Engineer: The target is a DUF3240 family protein from Pseudomonadota: MTKTLCKLVIVCPQEVAEDIIEAFLDASPSLPGFTSFDVEGHGHDFASASTSERVRGHVARKCLWMILPEAEVGRALDALKQGTSNPHVTHWLEPVAGAGSLTSW

The starting nanobody, numbered sequentially along the chain, is: QVQLVESGGGLVQAGGSLRLSCVVSGSDIIDNSLGWYRQAPGKQRELVAAINSRGKITYVDSVKGRFTISKDNAKKTVYLQMNSLKPEDTADYFCNLKLGWFGFEEVWGQGTQVTVSS

In silico complex, binder last:
């Protein structure tokens, strides 16, 4: 059965990133693997910004990418909620045409 | 190829016990997500118990305290100890192994029937 894939993108403040990562890793059954990296936020969400961030006009954030079947998105979002209640965590879904590992080629 | 073979199902009276086994060939099971699922006639397959890739165990609420999932890495075997069985536990039971980083390569066994008579 072909699974519809998507990419779950999460952008969050640096201070909650580790809690989110641990919540994802703690899910049972396991959620798919994900990638995290540092990003700079630009826009209107400066309420949580440090003084240096306000001077520079952007804020430090962490971004997480998880490619997963659409059916698994609910479980991933539940894990995100268990990891944090921070109001500055944003997420969205992107369509994915396909994904795989080299060993399944 | 990776294959999963379940055994240990059968007919048992309510209140009884069964132990299911799932033997994995073609892969070790050390850092893999493993699970037991069940499917009753006319219903969708549902999770019963899982061991995630970090070793954390979870159960569906209806079996907590009655069922225990475990594994033996050396024997490449996953177990489900089912105690205090109820007629509602009647189903085909399936073993699942998730492979790879994405989890898209998952393998299912053929299933073993558990029937609990009242």
């Amino acid at each position: 059965m072909t699974k519809t894939l998507c990419k779950l993108v999460i952008v969050c403040p640096q201070e909650v990133a580790e809690d989110i990562i641990e919540a994802f890793l703690d899910a049972s059954p396991s959620l798919p693997g994900f990638t995290s990296f540092d990003v700079e936020g630009h826009g209107h969400d400066f309420a949580s910004a440090s003084t240096s961030e306000r001077v520079r006009g952007h804020v430090a954030r962490k971004c997480l990418w998880m490619i997963l079947p659409e059916a698994e998105v609910g479980r991933a979002l539940d894990a995100l909620k268990q990891g944090t209640s921070n109001p500055h965590v944003t997420h969205w879904l992107e369509p994915v045409a396909g994904a795989g590992s080299l060993t399944s080629w | 190829q990776v294959q999963l073979v379940e055994s240990g199902g059968g007919l048992v009276q309510a209140g009884g016990s069964l132990r299911l086994s799932c033997v994995v060939s073609g892969s070790d099971i050390i850092d893999n997500s493993l699970g037991w699922y069940r499917q009753a006639p006319g219903k969708q397959r549902e999770l019963v118990a899982a061991i995630n890739s970090r070793g954390k165990i979870t159960y569906v609420d209806s079996v907590k305290g009655r069922f225990t999932i475990s594994k033996d890495n050396a024997k490449k075997t996953v177990y489900l100890q089912m105690n205090s069985l109820k007629p509602e536990d009647t189903a085909d039971y399936f073993c699942n192994l998730k492979l790879g980083w994405f989890g898209f390569e998952e393998v299912w066994g053929q299933g073993t029937q558990v029937t609990v008579s009242s």

Analyst: Every structure and binding verdict here comes from computation, not measurement.

Engineer: What does Arg54Asn/Trp101Thr do to the nanobody?

Analyst: Arg54, in CDR2, forms a salt bridge with target Glu22 and rests on Leu25. Trp101, in CDR3, covers target Gly33 and Phe34, with a backbone hydrogen bond to Gly33. The mutant scores far below the starting sequence and has no reliable pose. Losing either the charge or the ring could be responsible.

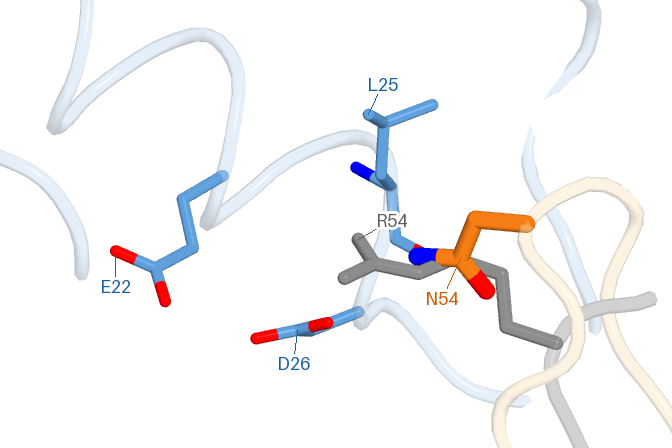
Arg54Asn near target Glu22, Leu25 and Asp26, with the old side chain gray, the new one orange and target residues blue. Dashes in these pictures mark polar contacts in a single prediction; the discussion ignores those that don't recur across predictions.

Engineer: And Arg54Gly/Phe102Gln?

Analyst: Besides Arg54, this replaces CDR3's Phe102, which lies against target Ile67, Ala99 and Gly100. The prediction puts it far behind, with its placement uncertain. A salt bridge and a nonpolar contact go together, so their costs can't be separated.

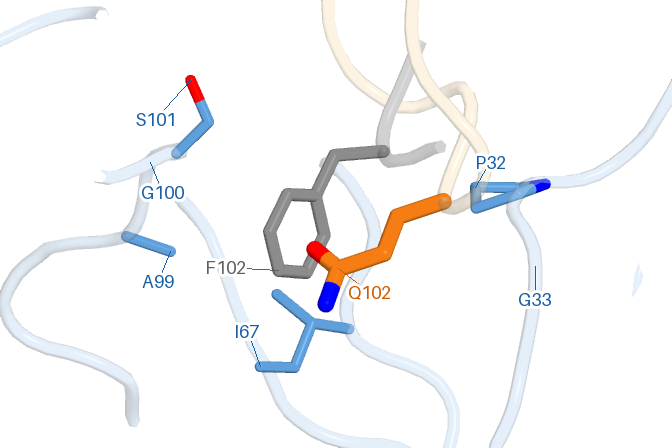
Phe102Gln near target Ile67, Ala99 and Gly100.

Engineer: What about Asn52His alone?

Analyst: Asn52, in CDR2, hydrogen-bonds to the backbone of target Leu25, Asp26 and Ala27 and touches Ala27, Ser28 and Ser30. Histidine is predicted to destabilize the complex severely, and no dependable pose emerges. Its ring probably can't reproduce the compact amide's bonding geometry.

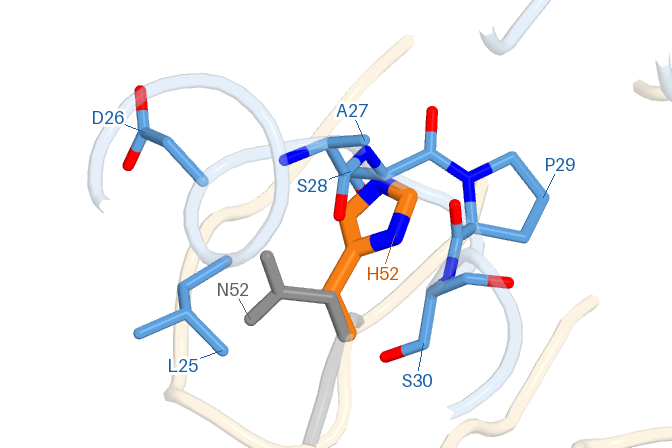
Asn52His, overlaid on the parent pose, beside target Leu25 through Ser30.

Engineer: How does Asn52Ser/Phe102Glu fare?

Analyst: It alters that backbone-binding amide and the ring on target Ile67. It underperforms badly in silico, with no trustworthy structure. Serine may be too short, glutamate may dislike the nonpolar patch, or both.

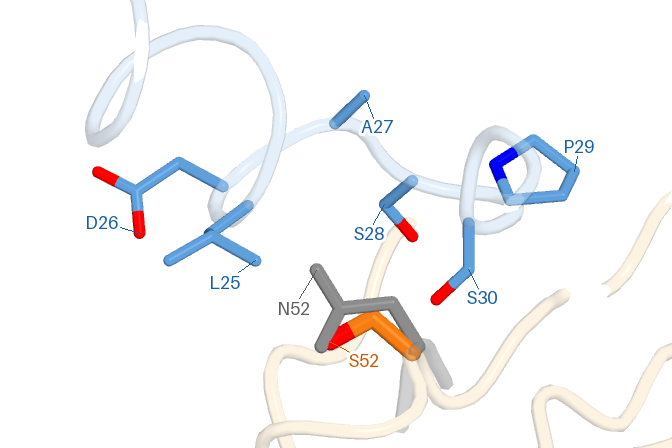
Asn52Ser beside target Leu25 through Ser30.

Engineer: What happens with Ser33Arg?

Analyst: Ser33, in CDR1, sits against target Ser30 and hydrogen-bonds to its backbone. The mutant scores far below the parent sequence, and its docking is unresolved. Arginine is likely too bulky for such a close approach.

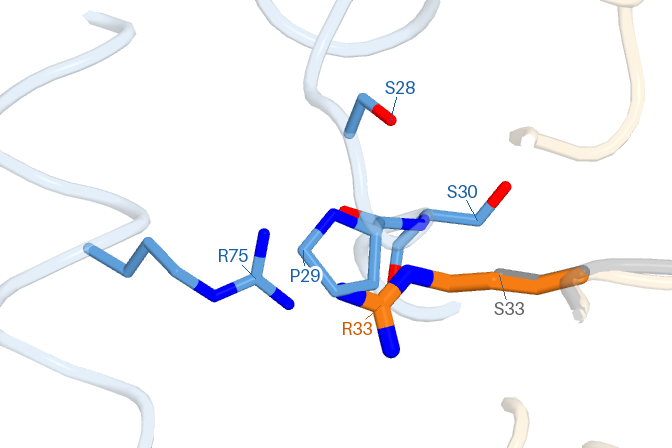
Ser33Arg, overlaid on the parent pose, near target Pro29, Ser30 and Arg75.

Engineer: And Arg54Gln by itself?

Analyst: This isolates the residue pairing with target Glu22. It comes out far behind in the prediction, without a credible pose. Glutamine is polar but shorter and neutral, suggesting that arginine's charge or reach matters.

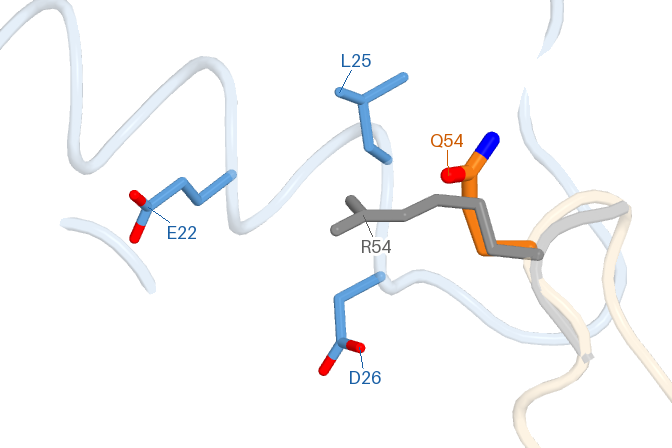
Arg54Gln near target Glu22, Leu25 and Asp26.

Engineer: What about Ser33Leu/Arg54Ser?

Analyst: The old residues hold target Ser30 and Glu22, respectively. Replacing both is predicted to destabilize the complex greatly, leaving the pose in doubt. Losing Arg54 could suffice, so leucine's own effect is unclear.

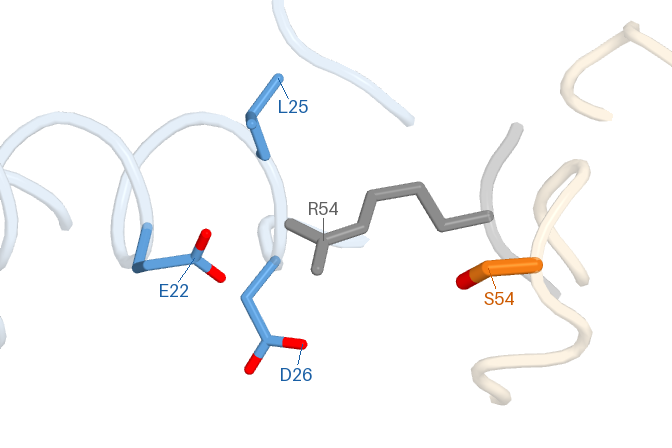
Arg54Ser, overlaid on the parent pose, near target Glu22, Leu25 and Asp26.

Engineer: How about Arg54Gln/Phe104Tyr?

Analyst: Along with the arginine, this changes Phe104 in CDR3, which touches target Leu5, Pro69 and Ala99. The mutant underperforms in silico and yields no reliable pose. The drop is smaller than with Arg54Gln alone, so tyrosine may soften it, but no contacts show how.

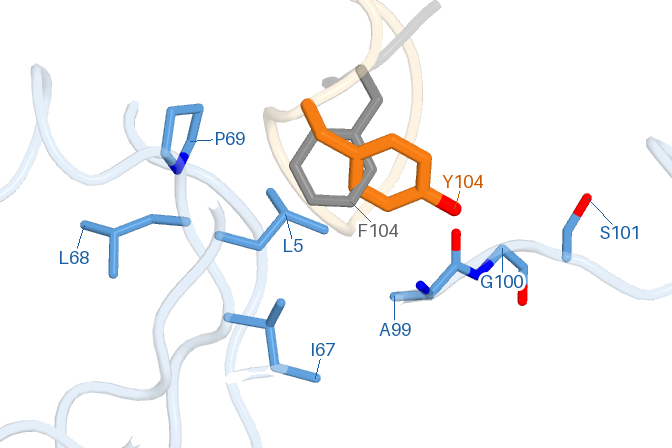
Phe104Tyr near target Leu5, Pro69 and Ala99.

Engineer: What does Phe102Arg do?

Analyst: It replaces the ring lying on target Ile67, Ala99 and Gly100. The mutant scores about level with the parent sequence, which stays unchanged. Arg102 keeps the Gly100 contact and hydrogen-bonds to target Ser101, while binder Lys98 meets target Pro29. These gains may offset the lost packing.

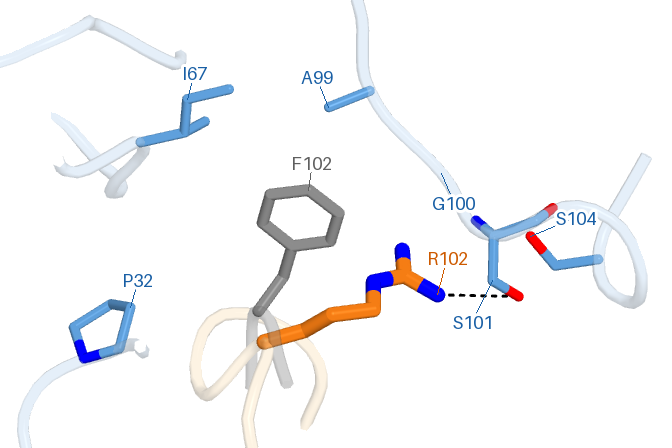
Phe102Arg near target Ile67, Gly100 and Ser101.

Engineer: And Asn52Gly/Phe102Leu?

Analyst: Asn52 grips the target backbone at Leu25 through Ala27, and Phe102 covers Ile67. This pair falls far behind in the prediction, with no settled placement. Glycine has no side chain to make those hydrogen bonds, a plausible cause, though leucine could contribute.

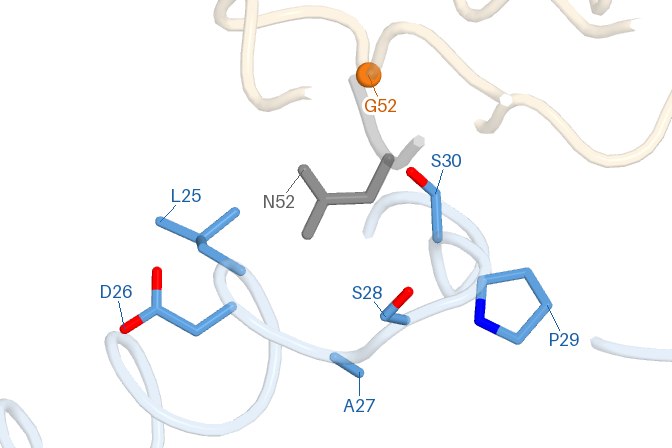
Asn52Gly beside target Leu25 through Ser30.

Engineer: What about Ser53Gly/Gly103Asn?

Analyst: Ser53, in CDR2, hydrogen-bonds to target Ser30, while Gly103, in CDR3, has no consistent contact. The mutant outperforms in silico and becomes the parent sequence. Gly53 only grazes Ser30, but Asn103 bonds to the backbone of target Ser30 and Leu31 and nestles against Leu31 and Pro32. Binder Thr58 gains a hydrogen bond to target Ser28, and Lys98 meets Pro29. Meanwhile, binder Asn52 loses some packing and Glu106 loses its salt bridge to target Lys3. The new hold on the loop may outweigh the losses, but neither replacement is tested alone.

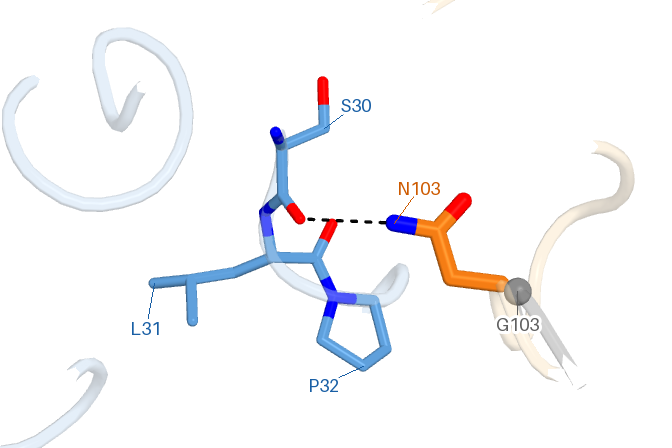
Gly103Asn beside target Ser30, Leu31 and Pro32.

Engineer: How does Arg54Ser fare in this background?

Analyst: Arg54 now forms salt bridges with both target Glu22 and Asp26, still resting on Leu25. Serine scores far below it, with no dependable pose. A short, neutral side chain presumably can't serve this acidic helix.

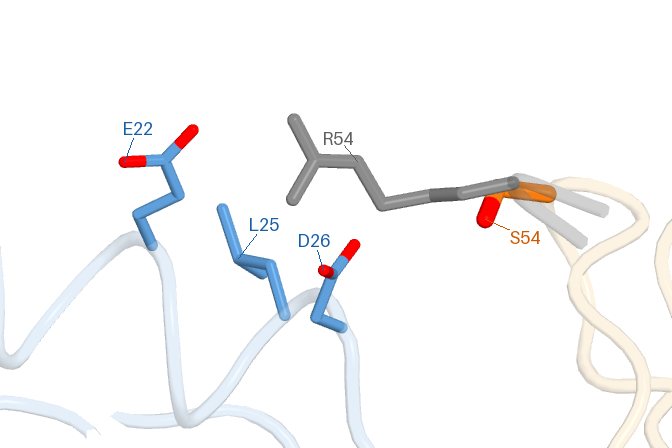
Arg54Ser near target Glu22, Leu25 and Asp26.

Engineer: And Ala50Leu?

Analyst: Ala50, in CDR2, touches target Pro29, and its backbone hydrogen-bonds to Ser28. Leucine is predicted to destabilize the complex sharply, and the docking becomes uncertain. There is probably little room here for more than a methyl group.

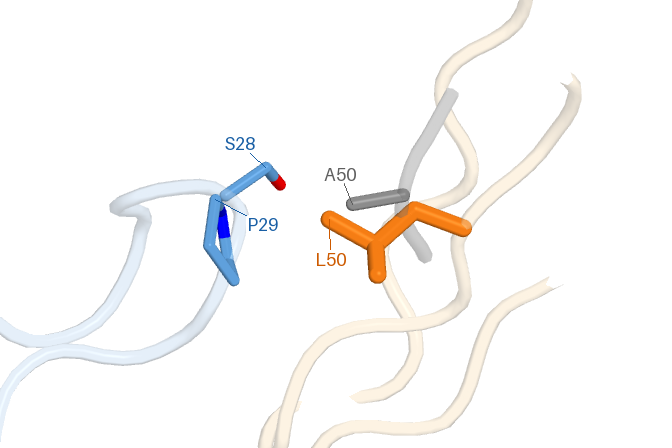
Ala50Leu beside target Ser28 and Pro29.

Engineer: What happens with Lys98Arg?

Analyst: Lys98, in CDR3, leans on target Pro29. The prediction is essentially a tie, so lysine stays. Arg98 keeps that contact, adding a hydrogen bond to the target's Ser30 backbone and a salt bridge to Glu72. It also approaches target Arg75, whose like charge may cancel the benefit.

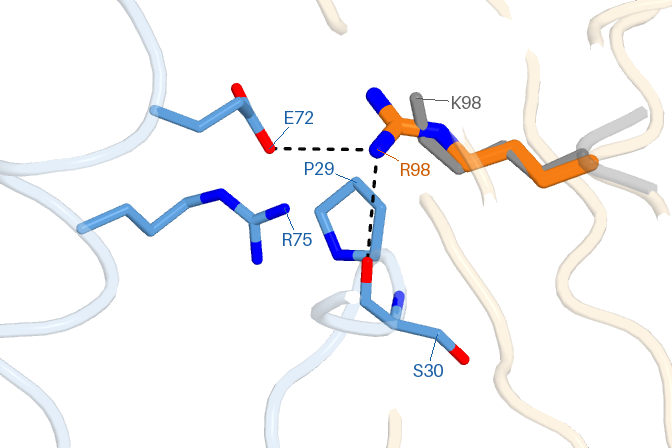
Lys98Arg near target Pro29, Ser30, Glu72 and Arg75.

Engineer: What about Ile57Thr?

Analyst: Ile57, in CDR2, only brushes target Ser28. The mutant comes out behind in the prediction. Threonine makes the same marginal contact, so the interface doesn't explain the drop.

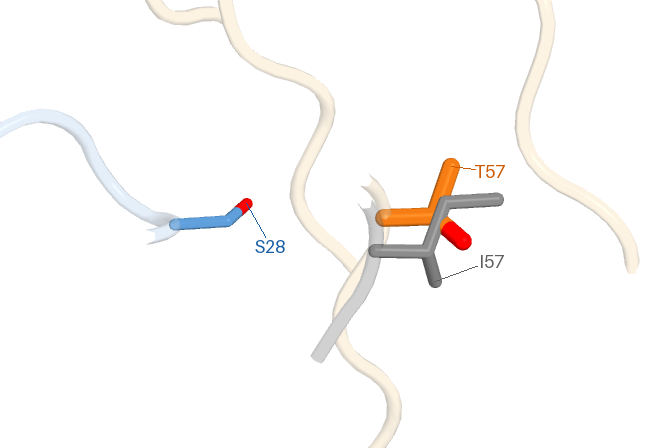
Ile57Thr near target Ser28.

Engineer: And Phe104Trp?

Analyst: In the current parent sequence, Phe104 rests on target Leu5 and Pro69. Tryptophan is predicted to stabilize the complex and is carried forward. It keeps both contacts and adds target Lys3 and Leu68, so the larger ring probably covers this mostly nonpolar patch better. Binder Asn103 trades its bond to target Leu31 for one to Glu72, Glu105 bonds to target Ser101, and Lys98 leaves Pro29.

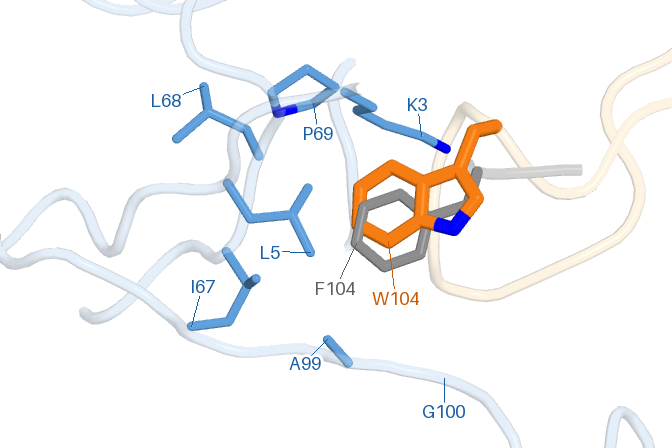
Phe104Trp near target Lys3, Leu5, Leu68 and Pro69.

Engineer: How does Phe102Val do?

Analyst: Phe102 still spans target Ile67, Ala99 and Gly100. Valine underperforms heavily in silico. It reaches only Gly100, and binder Asn103 swaps target Glu72 back for Leu31. New contacts from binder Lys98 to Pro29 and Trp104 to Pro32 don't compensate. Since arginine was tolerated earlier, reach may matter more here than hydrophobicity alone.

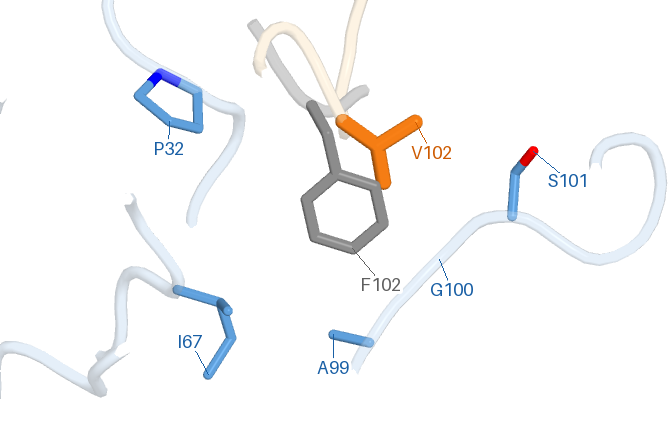
Phe102Val near target Ile67, Ala99 and Gly100.

Engineer: And Asn52Met/Arg54Asn?

Analyst: Asn52 still bonds to the target backbone at Leu25 through Ala27. Arg54 pairs with Glu22 and Asp26 and also bonds to Glu22's backbone. The mutant scores far below the parent sequence and lacks a credible pose. Methionine can't donate those hydrogen bonds and asparagine has no charge, so either could explain it.

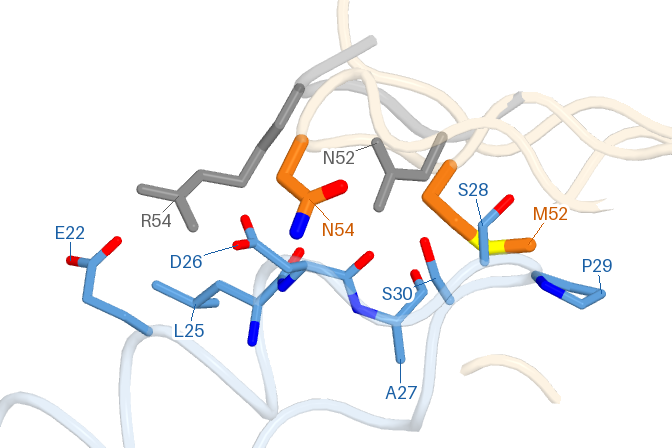
Asn52Met/Arg54Asn, overlaid on the parent pose, near target Glu22 and Leu25 through Ser30.

Engineer: Which design is best overall?

Analyst: Ser53Gly/Gly103Asn/Phe104Trp comes out far ahead of the start in the prediction, with a confidently modelled interface: QVQLVESGGGLVQAGGSLRLSCVVSGSDIIDNSLGWYRQAPGKQRELVAAINGRGKITYVDSVKGRFTISKDNAKKTVYLQMNSLKPEDTADYFCNLKLGWFNWEEVWGQGTQVTVSS

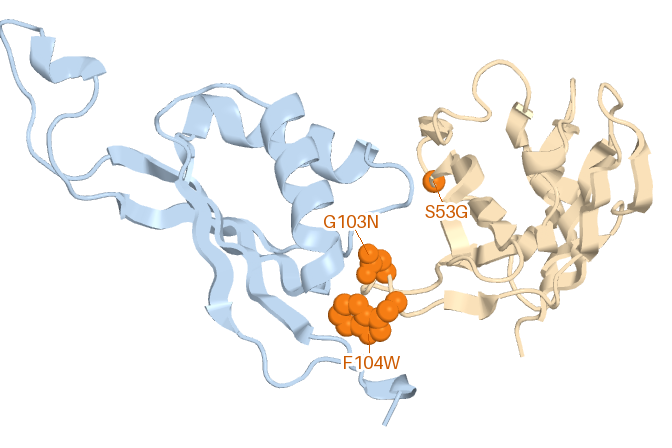
The final complex, with the target pale blue, the binder pale orange and side chains differing from the start as orange spheres.

Engineer: What does this target want from a binder?

Analyst: In CDR2, the predictions favor Arg54 against acidic target Glu22 and Asp26, and the Asn52 amide against the backbone of Leu25 through Ala27. They favor small binder residues, Ser33 and Ala50, where the target's Ser28 to Ser30 loop comes close.

In CDR3, they favor tryptophan at 104 over target Leu5, Leu68 and Pro69, and a far-reaching side chain at 102, either phenylalanine or, in the starting background, arginine. Asn103 beside target Pro32 and Glu72 is supported only together with Gly53. Trp101 covers target Gly33 and Phe34, but is never tested alone.

The predictions argue against neutralizing binder position 54, replacing Asn52, adding bulk at 33 or 50, shrinking 102 to valine, or putting threonine at 57. An extra salt bridge near a like charge, as with Arg98 beside target Arg75, brings no predicted gain.